# Side-chain choices in a minibinder against a bacterial DUF35 protein

A tyrosine on a loop just past the end of a β-strand was the landmark of this site on the target, a bacterial DUF35 domain-containing protein. Variants of a 70-residue minibinder were ranked against it. Nothing was measured in a laboratory: the structures were computed, and each effect was judged from how a prediction model rated the interface.

Target sequence: MATERPIRAMDPYAEQFWAYTLNKELRFQKCADCGKFRWPPGPTCDQCLSDAFEWATVTGRGKVLSWTTFRRSYFKEYPAPHTVIVLELDEGPLFVSYPVDIDVADLREGMVLSVCWTGGEDQYGAYNLPVFGPSPA

Starting binder sequence: GKKYRIYVDTPEGNFTADAEDDLDIASAISDDGKYILKMYPFFLDGGGIHFKLKDNKPVPNAFVWIYEYN

The two are predicted to dock like this:
């Protein structure tokens, strides 16, 4: 397990996403014209090219589409083995995160996981990282 | 710059790709052109989504090795 994470890639749209995580709120841009949720944060809807959006709270549930285990480290902060998951959130967008409280051997396509939070800090300040694990009973 | 060889093992098969810098790793294409290894630099952790080039679908349960060499 890494003892520290890479520095976040920060821009004004990403900054707003991370600001919501301080209150443990997972919010995604929802296009104000066509309703599409998108990830990663950015200025324009990738479906209809509108620049109108709102930050909408999502359920925090998603189903596992894939996972990748890095057997040889690329980032020094993440010693191998390091597993990354891709989830399709209830609202549609794909989200890349990390499994917590689940063995990698137990991951399955279509498995529903729920967001939980782990603290972090970098040169931009404190944040809560959205990570995914078994849904509460 | 730096050179990288990437090995990927998936339930659908094994493949390799070469990259010449960090940006090339982020969107490396397998030697047979069927798969794309995407890394998500937003979290800077190398989220390994493997899409078929034509289908753009994620590949589940992939294992990745990245070797730096000269």
């Amino acid at each position: 397990m890494a003892t520290e994470r890479p520095i976040r890639a920060m821009d004004p749209y990403a900054e707003q996403f991370w600001a919501y995580t301080l209150n443990k709120e997972l919010r995604f841009q929802k296009c104000a014209d066509c309703g599409k949720f998108r990830w990663p944060p950015g200025p324009t809807c990738d479906q209809c090219l509108s620049d109108a959006f709102e930050w909408a709270t999502v359920t925090g549930r998603g189903k596992v589409l894939s996972w990748t285990t890095f057997r040889r480290s690329y980032f020094k902060e993440y010693p191998a083995p390091h597993t990354v998951i891709v989830l399709e959130l209830d609202e549609g967008p794909l989200f890349v995160s990390y499994p917590v409280d689940i063995d990698v051997a137990d991951l399955r396509e279509g498995m529903v996981l729920s967001v939980c939070w782990t603290g972090g800090e970098d040169q931009y300040g404190a944040y809560n990282l959205p990570v995914f694990g078994p849904s509460p009973a | 710059g730096k050179k990288y060889r990437i090995y990927v093992d998936t339930p659908e098969g094994n493949f390799t790709a070469d990259a010449e810098d960090d940006l090339d790793i982020a969107s490396a294409i397998s030697d047979d052109g069927k798969y794309i290894l995407k890394m998500y630099p937003f979290f800077l952790d190398g989220g390994g989504i493997h899409f078929k080039l034509k289908d753009n679908k994620p590949v589940p349960n992939a294992f990745v090795w990245i070797y730096e060499y000269n």

In the starting model, that tyrosine, target Y74, was surrounded by binder Y4, I25, M39 and I66. Binder residues 61–67, mostly in the fifth strand, ran alongside target W67 to R72 and paired with that stretch through backbone hydrogen bonds. A binder loop carrying Y40, F43 and D45 reached a second, largely nonpolar area around target W18, V96 and Y98. Each variant was made from the running best and compared with it, beginning with this design.

## 1. F42S

F42S was predicted to diminish binding and was not kept. This binder loop phenylalanine had only grazed target A9 and W39, and the serine variant could not be placed reliably on the target. Such light contacts did not explain the loss, although the ring may have helped to shape the loop.

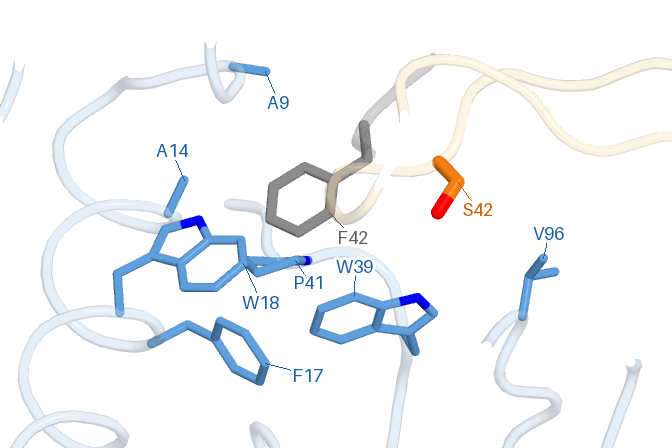
F42S is shown with the old side chain in gray, the new one in orange and target residues, including A9, W18 and W39, in blue. In every panel, a dashed line is a polar contact in that particular model; a bond that most other predictions lack is treated as absent in the text.

## 2. D22E and F43R

With D22E and F43R together, predicted affinity was lower, and the starting design stayed. Binder D22 had been at the fringe of target Y74, whereas F43 had rested against target W18 and L129. The variant gave no dependable pose. Putting a charge on that hydrophobic surface seemed the likelier cause, but neither loop substitution was tested alone.

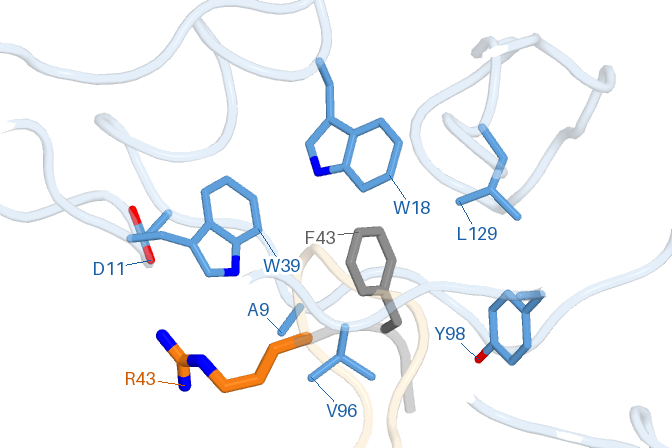
F43R is shown near target W18, W39, V96 and L129.

## 3. D45S and P60Q

The loop substitutions D45S and P60Q left predicted affinity about the same and were not adopted. Binder position 45 gave up packing with target Y78 and a hydrogen bond to Y98, forming a backbone hydrogen bond to Y78 instead. Binder Q60 kept the proline's contact with target W67, reached S66, and hydrogen-bonded to E109 and the L65 backbone. New polar bonds often do little more than replace bonds to water, which may have applied here.

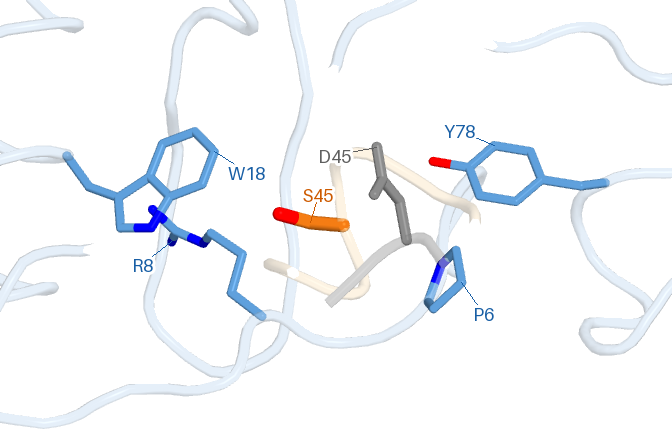
D45S is shown with target P6, R8, W18 and Y78, the old binder overlaid on the new pose.

## 4. F63S

F63S was predicted to boost binding, and this variant became the running best. In the binder's fifth strand, the phenylalanine had lain across target T69 and R71. Serine lost the T69 contact but stayed against R71 and formed a hydrogen bond with it. Threonine and arginine made this face of the target strand polar, so a small hydroxyl side chain plausibly suited it better than a large hydrophobic ring.

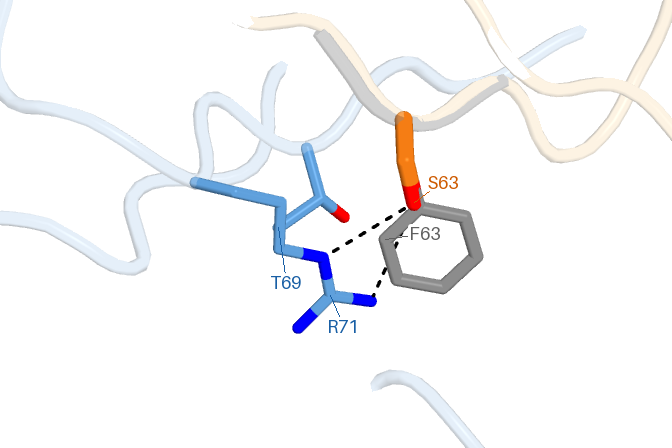
F63S is shown opposite target T69 and R71.

## 5. L44E

L44E was computed to be unfavorable and was dropped. The binder's loop leucine had nestled against target W18 and W39, while glutamate lay along target I7, R8 and A9. Leaving the tryptophans need not have been the cause in itself. The cost may have come from bringing a carboxylate into a largely nonpolar area with no salt bridge to compensate.

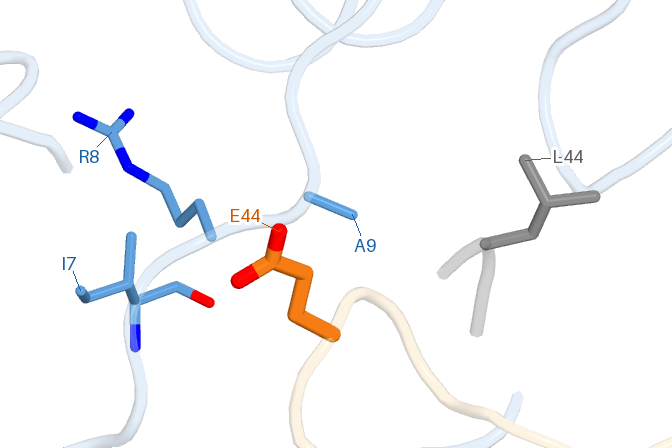
L44E is shown beside target I7, R8 and A9, the old binder overlaid on the new pose.

## 6. D45R

D45R was computed to be neutral, so the running best stood. In that design, binder D45 only brushed target V96 and S97, and arginine made similarly faint contact with target A9. The pose shifted, bringing binder F42 onto target V96 and Y98, and binder F43 onto target L129. Tolerance of a charge reversal suggested that the aspartate's charge contributed little.

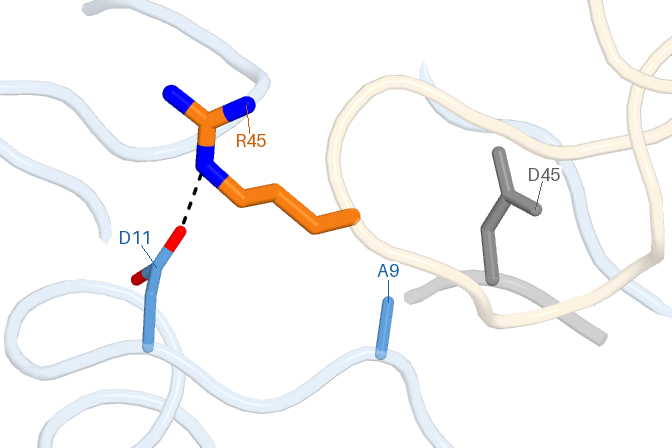
D45R is shown near target A9 and D11, with the old binder superimposed on the new pose.

## 7. D45M

Predicted affinity hardly moved with D45M, which was not kept. Methionine reached target W18, a reasonable partner for a flexible nonpolar chain, and binder F51 gained contact with target T68. Neither contact brought a net benefit, again pointing to a permissive position.

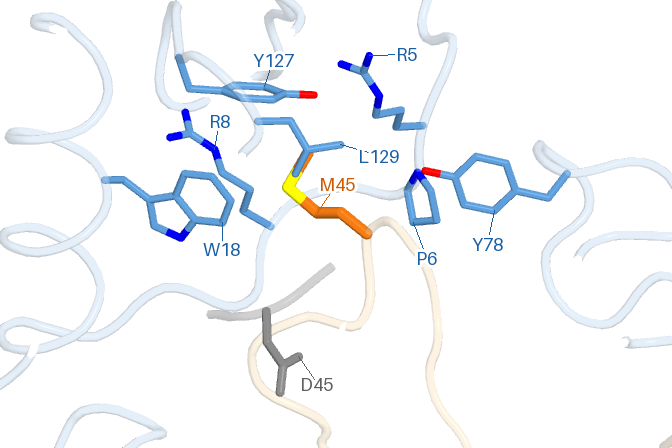
D45M is shown among target R8, W18, Y78 and L129, the old binder overlaid on the new pose.

## 8. L44Y

L44Y brought neither a predicted gain nor a loss, and leucine stayed. The tyrosine left target W18 and W39 and only skimmed P6, I7 and V96. Elsewhere, binder F43 met target P40, and binder P60 met target E109. The leucine's tryptophan contacts therefore looked dispensable, making charge the more likely problem with L44E.

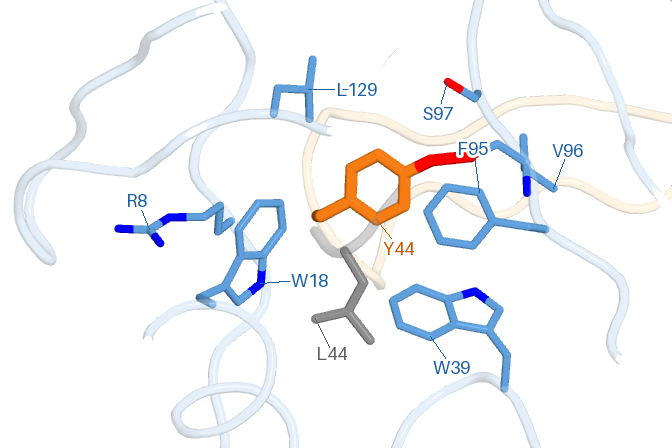
L44Y is shown with target W18, W39, F95 and V96.

## 9. D45P and S63D

Combining D45P with S63D made no clear difference to predicted affinity, and neither was carried forward. Binder P45 sat against target P6 and made a backbone hydrogen bond to target Y98. Binder D63 replaced the serine's hydrogen bond to target R71 with a salt bridge. Either polar residue seemed an acceptable partner for the arginine, unless the two substitutions offset each other.

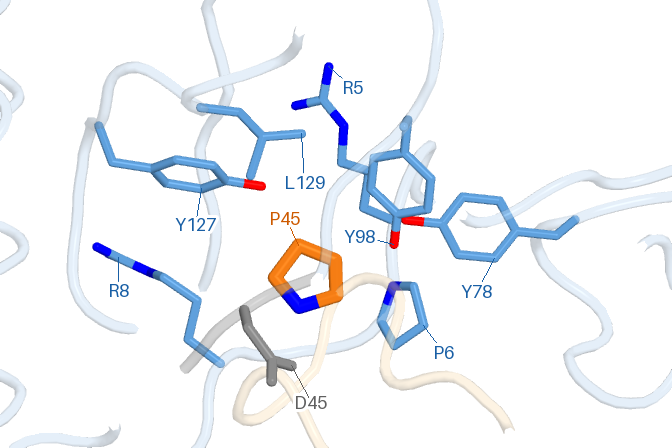
D45P is shown near target P6, Y78 and Y98, with the old binder superimposed on the new pose.

## 10. F42M and W65D

F42M with W65D was computed to be about neutral, leaving the running best unchanged. Binder M42, like the phenylalanine, scarcely reached target A9. Binder D65 remained against target R71 and R72, and both it and binder D9 formed salt bridges with R71. However, the backbone bond between binder N61 and target W67 disappeared, so better charge pairing may have been balanced by poorer strand pairing.

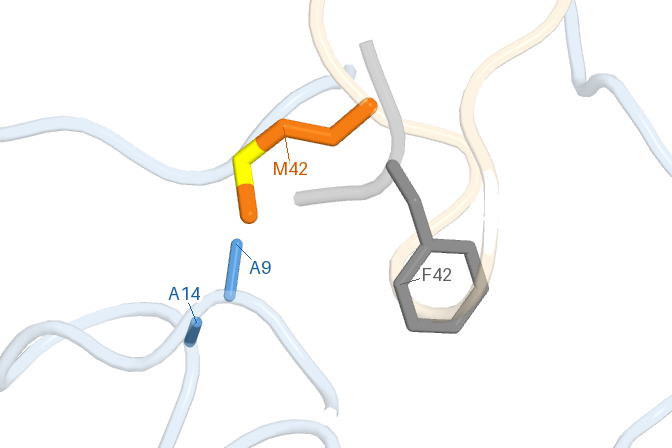
F42M is shown beside target A9 and A14, the old binder overlaid on the new pose.

## 11. L44A

Predicted affinity was essentially unchanged by L44A, which was not adopted. Alanine touched target R8 in place of W18 and W39. With both a small and a large uncharged replacement tolerated, size appeared to matter less at binder position 44 than avoiding a negative charge.

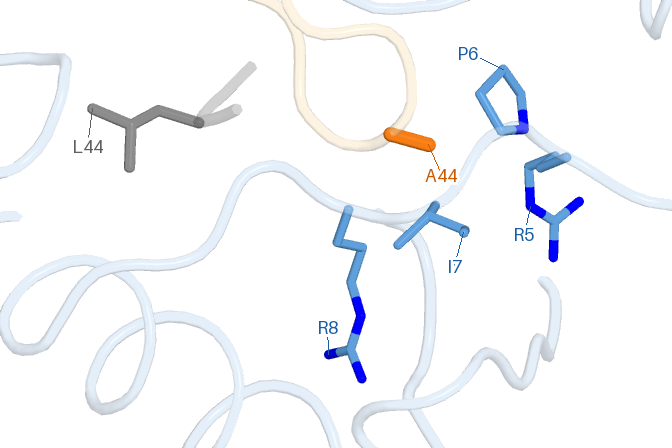
L44A is shown along target R5, P6, I7 and R8, the old binder overlaid on the new pose.

## 12. V64A

V64A had no appreciable effect on predicted binding, and valine was retained. Alanine lost the contact with target T68 but still touched F70 and preserved the backbone hydrogen bonds to T69 and R71. Binder F51 picked up a contact with target T68. The strand pairing, which a shorter side chain could maintain, was probably this position's main contribution.

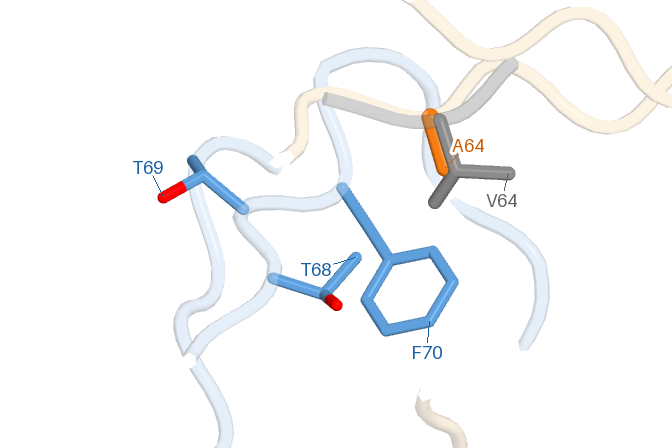
V64A is shown against target T68, T69 and F70.

## 13. H50V

H50V produced a large predicted gain and joined F63S in the running best. In the binder's fourth strand, histidine had leaned on target V86, yet valine made only glancing contact with target T68. The new packing appeared elsewhere: binder I49 against target S66 and W67, and binder F43 against target L129. The benefit was therefore probably indirect. Valine is compact and favors β-strands, and it may have let this strand settle closer to the target.

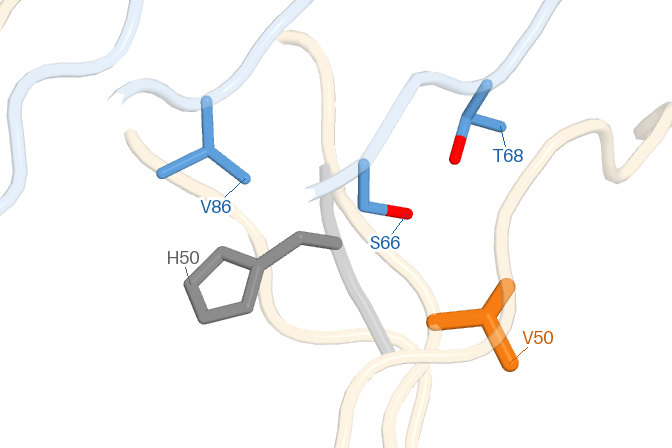
H50V is shown with target S66, T68 and V86.

## 14. G48N

G48N was predicted to diminish binding sharply and was rejected. The binder's glycine had made a backbone hydrogen bond to target T68. Asparagine pressed on target F70 instead, while neighboring binder I49 came away from target S66, W67 and I85. Glycine allows a close approach and unusual backbone angles, so adding a side chain probably displaced the fourth strand.

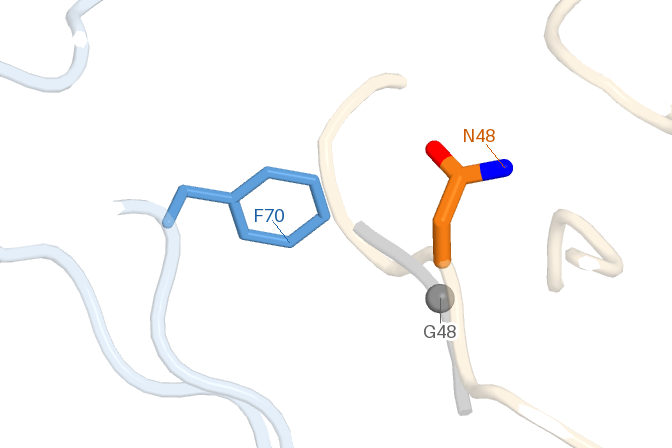
G48N is shown next to target F70.

## 15. F42E and G47M

Predicted affinity was higher with F42E and G47M, and both entered the running best. Binder F42 had by now settled among target A14, F17, W18, W39, P40 and P41, of which glutamate retained only P40. At binder position 47, a glycine with little contact became a methionine lying across target V84, V96, S97 and Y98. Binder F43 also gained a backbone hydrogen bond with target A9, and binder A26 one with target Y74. Covering the mostly hydrophobic patch with methionine was a plausible source of the gain, but neither substitution was isolated.

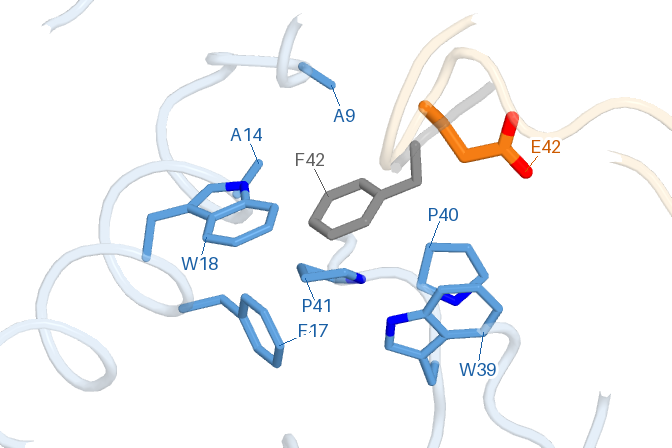
F42E is shown among target F17, W18, W39, P40 and P41.

## 16. F43W

F43W gave a predicted loss, so phenylalanine stayed. Both rings lay among target F17, W18, W39 and F95, and both residues kept the backbone bond with target A9. Tryptophan even added a hydrogen bond to the backbone of target V96, but binder I49 lost its contact with that valine. The larger ring may have crowded an aromatic pocket that phenylalanine already filled well.

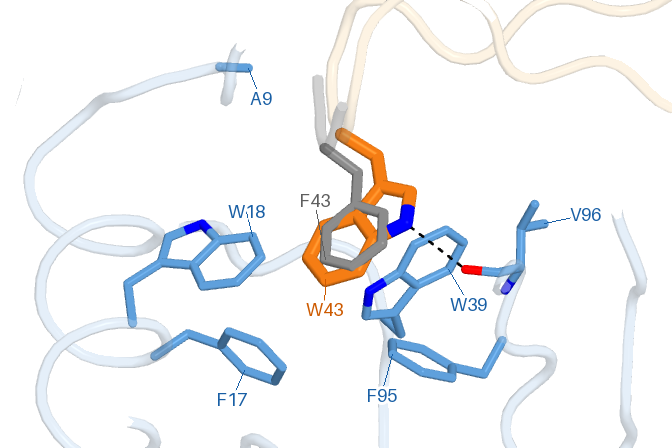
F43W is shown with target F17, W18, W39, F95 and V96.

## 17. P58R and I66L

P58R with I66L was computed to be strongly unfavorable, and neither was kept. Binder R58 touched target L65 and S66, just as proline had. Binder L66 still met target F70 and Y74 but lost S73 and the backbone-to-backbone bond with R72. Binder I25, A26 and L37 also lost their contacts with target F75, Y74 and F70, respectively. This pattern suggested that β-branched isoleucine helped organize the end of the strand, although losing the proline's rigidity could also have mattered.

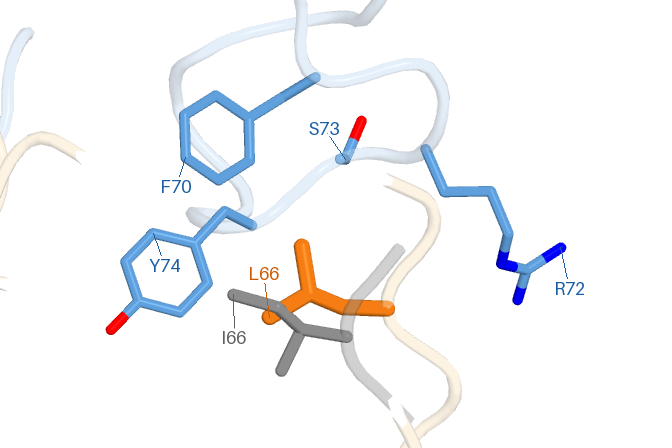
I66L is shown beside target F70, R72, S73 and Y74.

## 18. I25T

Predicted affinity was far lower with I25T, which was discarded. The binder's loop isoleucine had rested on target F75, whereas threonine found no stable contact. Binder A26 lost its hydrogen bond to target Y74, and binder M39 parted from target F70 and Y74. New contacts between binder L23 and target Y74 did not compensate. The smaller, more polar side chain apparently loosened the whole cluster around these rings.

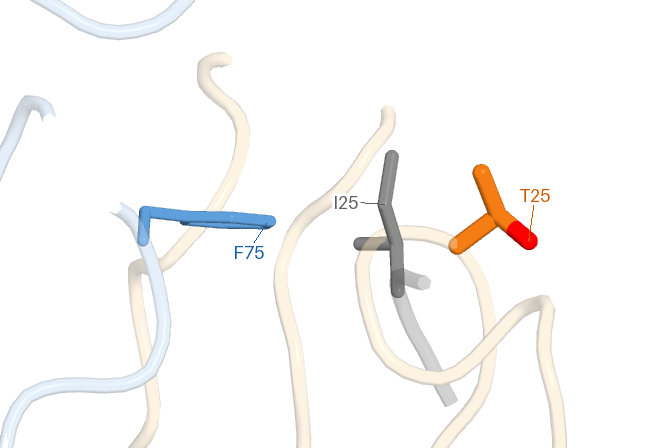
I25T is shown near target F75.

## 19. G48M and V64I

G48M and V64I together caused a large predicted loss and were not adopted. Binder M48 lay against target F70, with a backbone hydrogen bond to T68. Binder I64 touched both of those target residues and kept its pairing with T69 and R71, but not with R72. Binder I25, A26 and L37 again lost their aromatic partners. Crowding around target F70 was a likely cause, consistent with G48N, though V64I may have shared the responsibility.

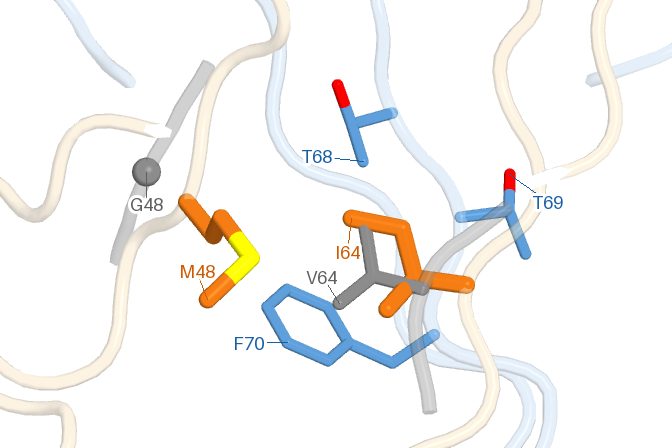
V64I and G48M are shown with target T68, T69 and F70.

## The final design

The best design overall was variant 15, which carried F42E, G47M, H50V and F63S. Its predicted affinity was far higher than that of the starting design, and its interface was modelled with confidence.

Final binder sequence: GKKYRIYVDTPEGNFTADAEDDLDIASAISDDGKYILKMYPEFLDGMGIVFKLKDNKPVPNASVWIYEYN

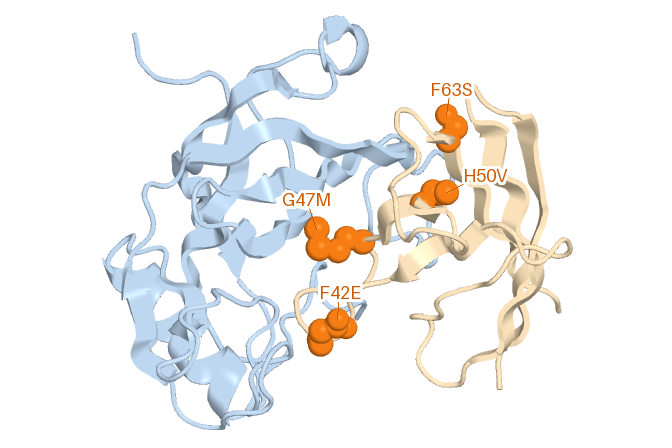
The whole final complex is shown with the target in pale blue, the binder in pale orange and the side chains that differ from the start as orange spheres.

## What this target wanted from a binder

The predictions favored backbone pairing between binder residues 61–66 and target W67 to R72, with a small polar residue at binder position 63 facing target R71. Around target F70, Y74 and F75, they favored a hydrophobic cluster including binder I25, L37, M39 and I66, with the most direct evidence for I25.

In the binder's fourth strand, the preferred residues were glycine at 48 and valine at 50, flanking an I49 that lay on target V84, I85, V86 and V96. In the preceding loop, phenylalanine at 43 suited the pocket formed by target F17, W18, W39 and F95. Binder M47 was favored together with E42, although serine at 42 had been unfavorable in the starting design.

Binder position 45 accepted very different side chains, 44 accepted the uncharged ones tried, and 64 accepted alanine. The predictions argued against a side chain at 48, a bulkier or probably a charged residue at 43, glutamate at 44, threonine at 25, and the P58R and I66L pair. Added hydrogen bonds and salt bridges were no guarantee of higher predicted affinity, and the largest predicted losses all came with lost packing beyond the substituted residues.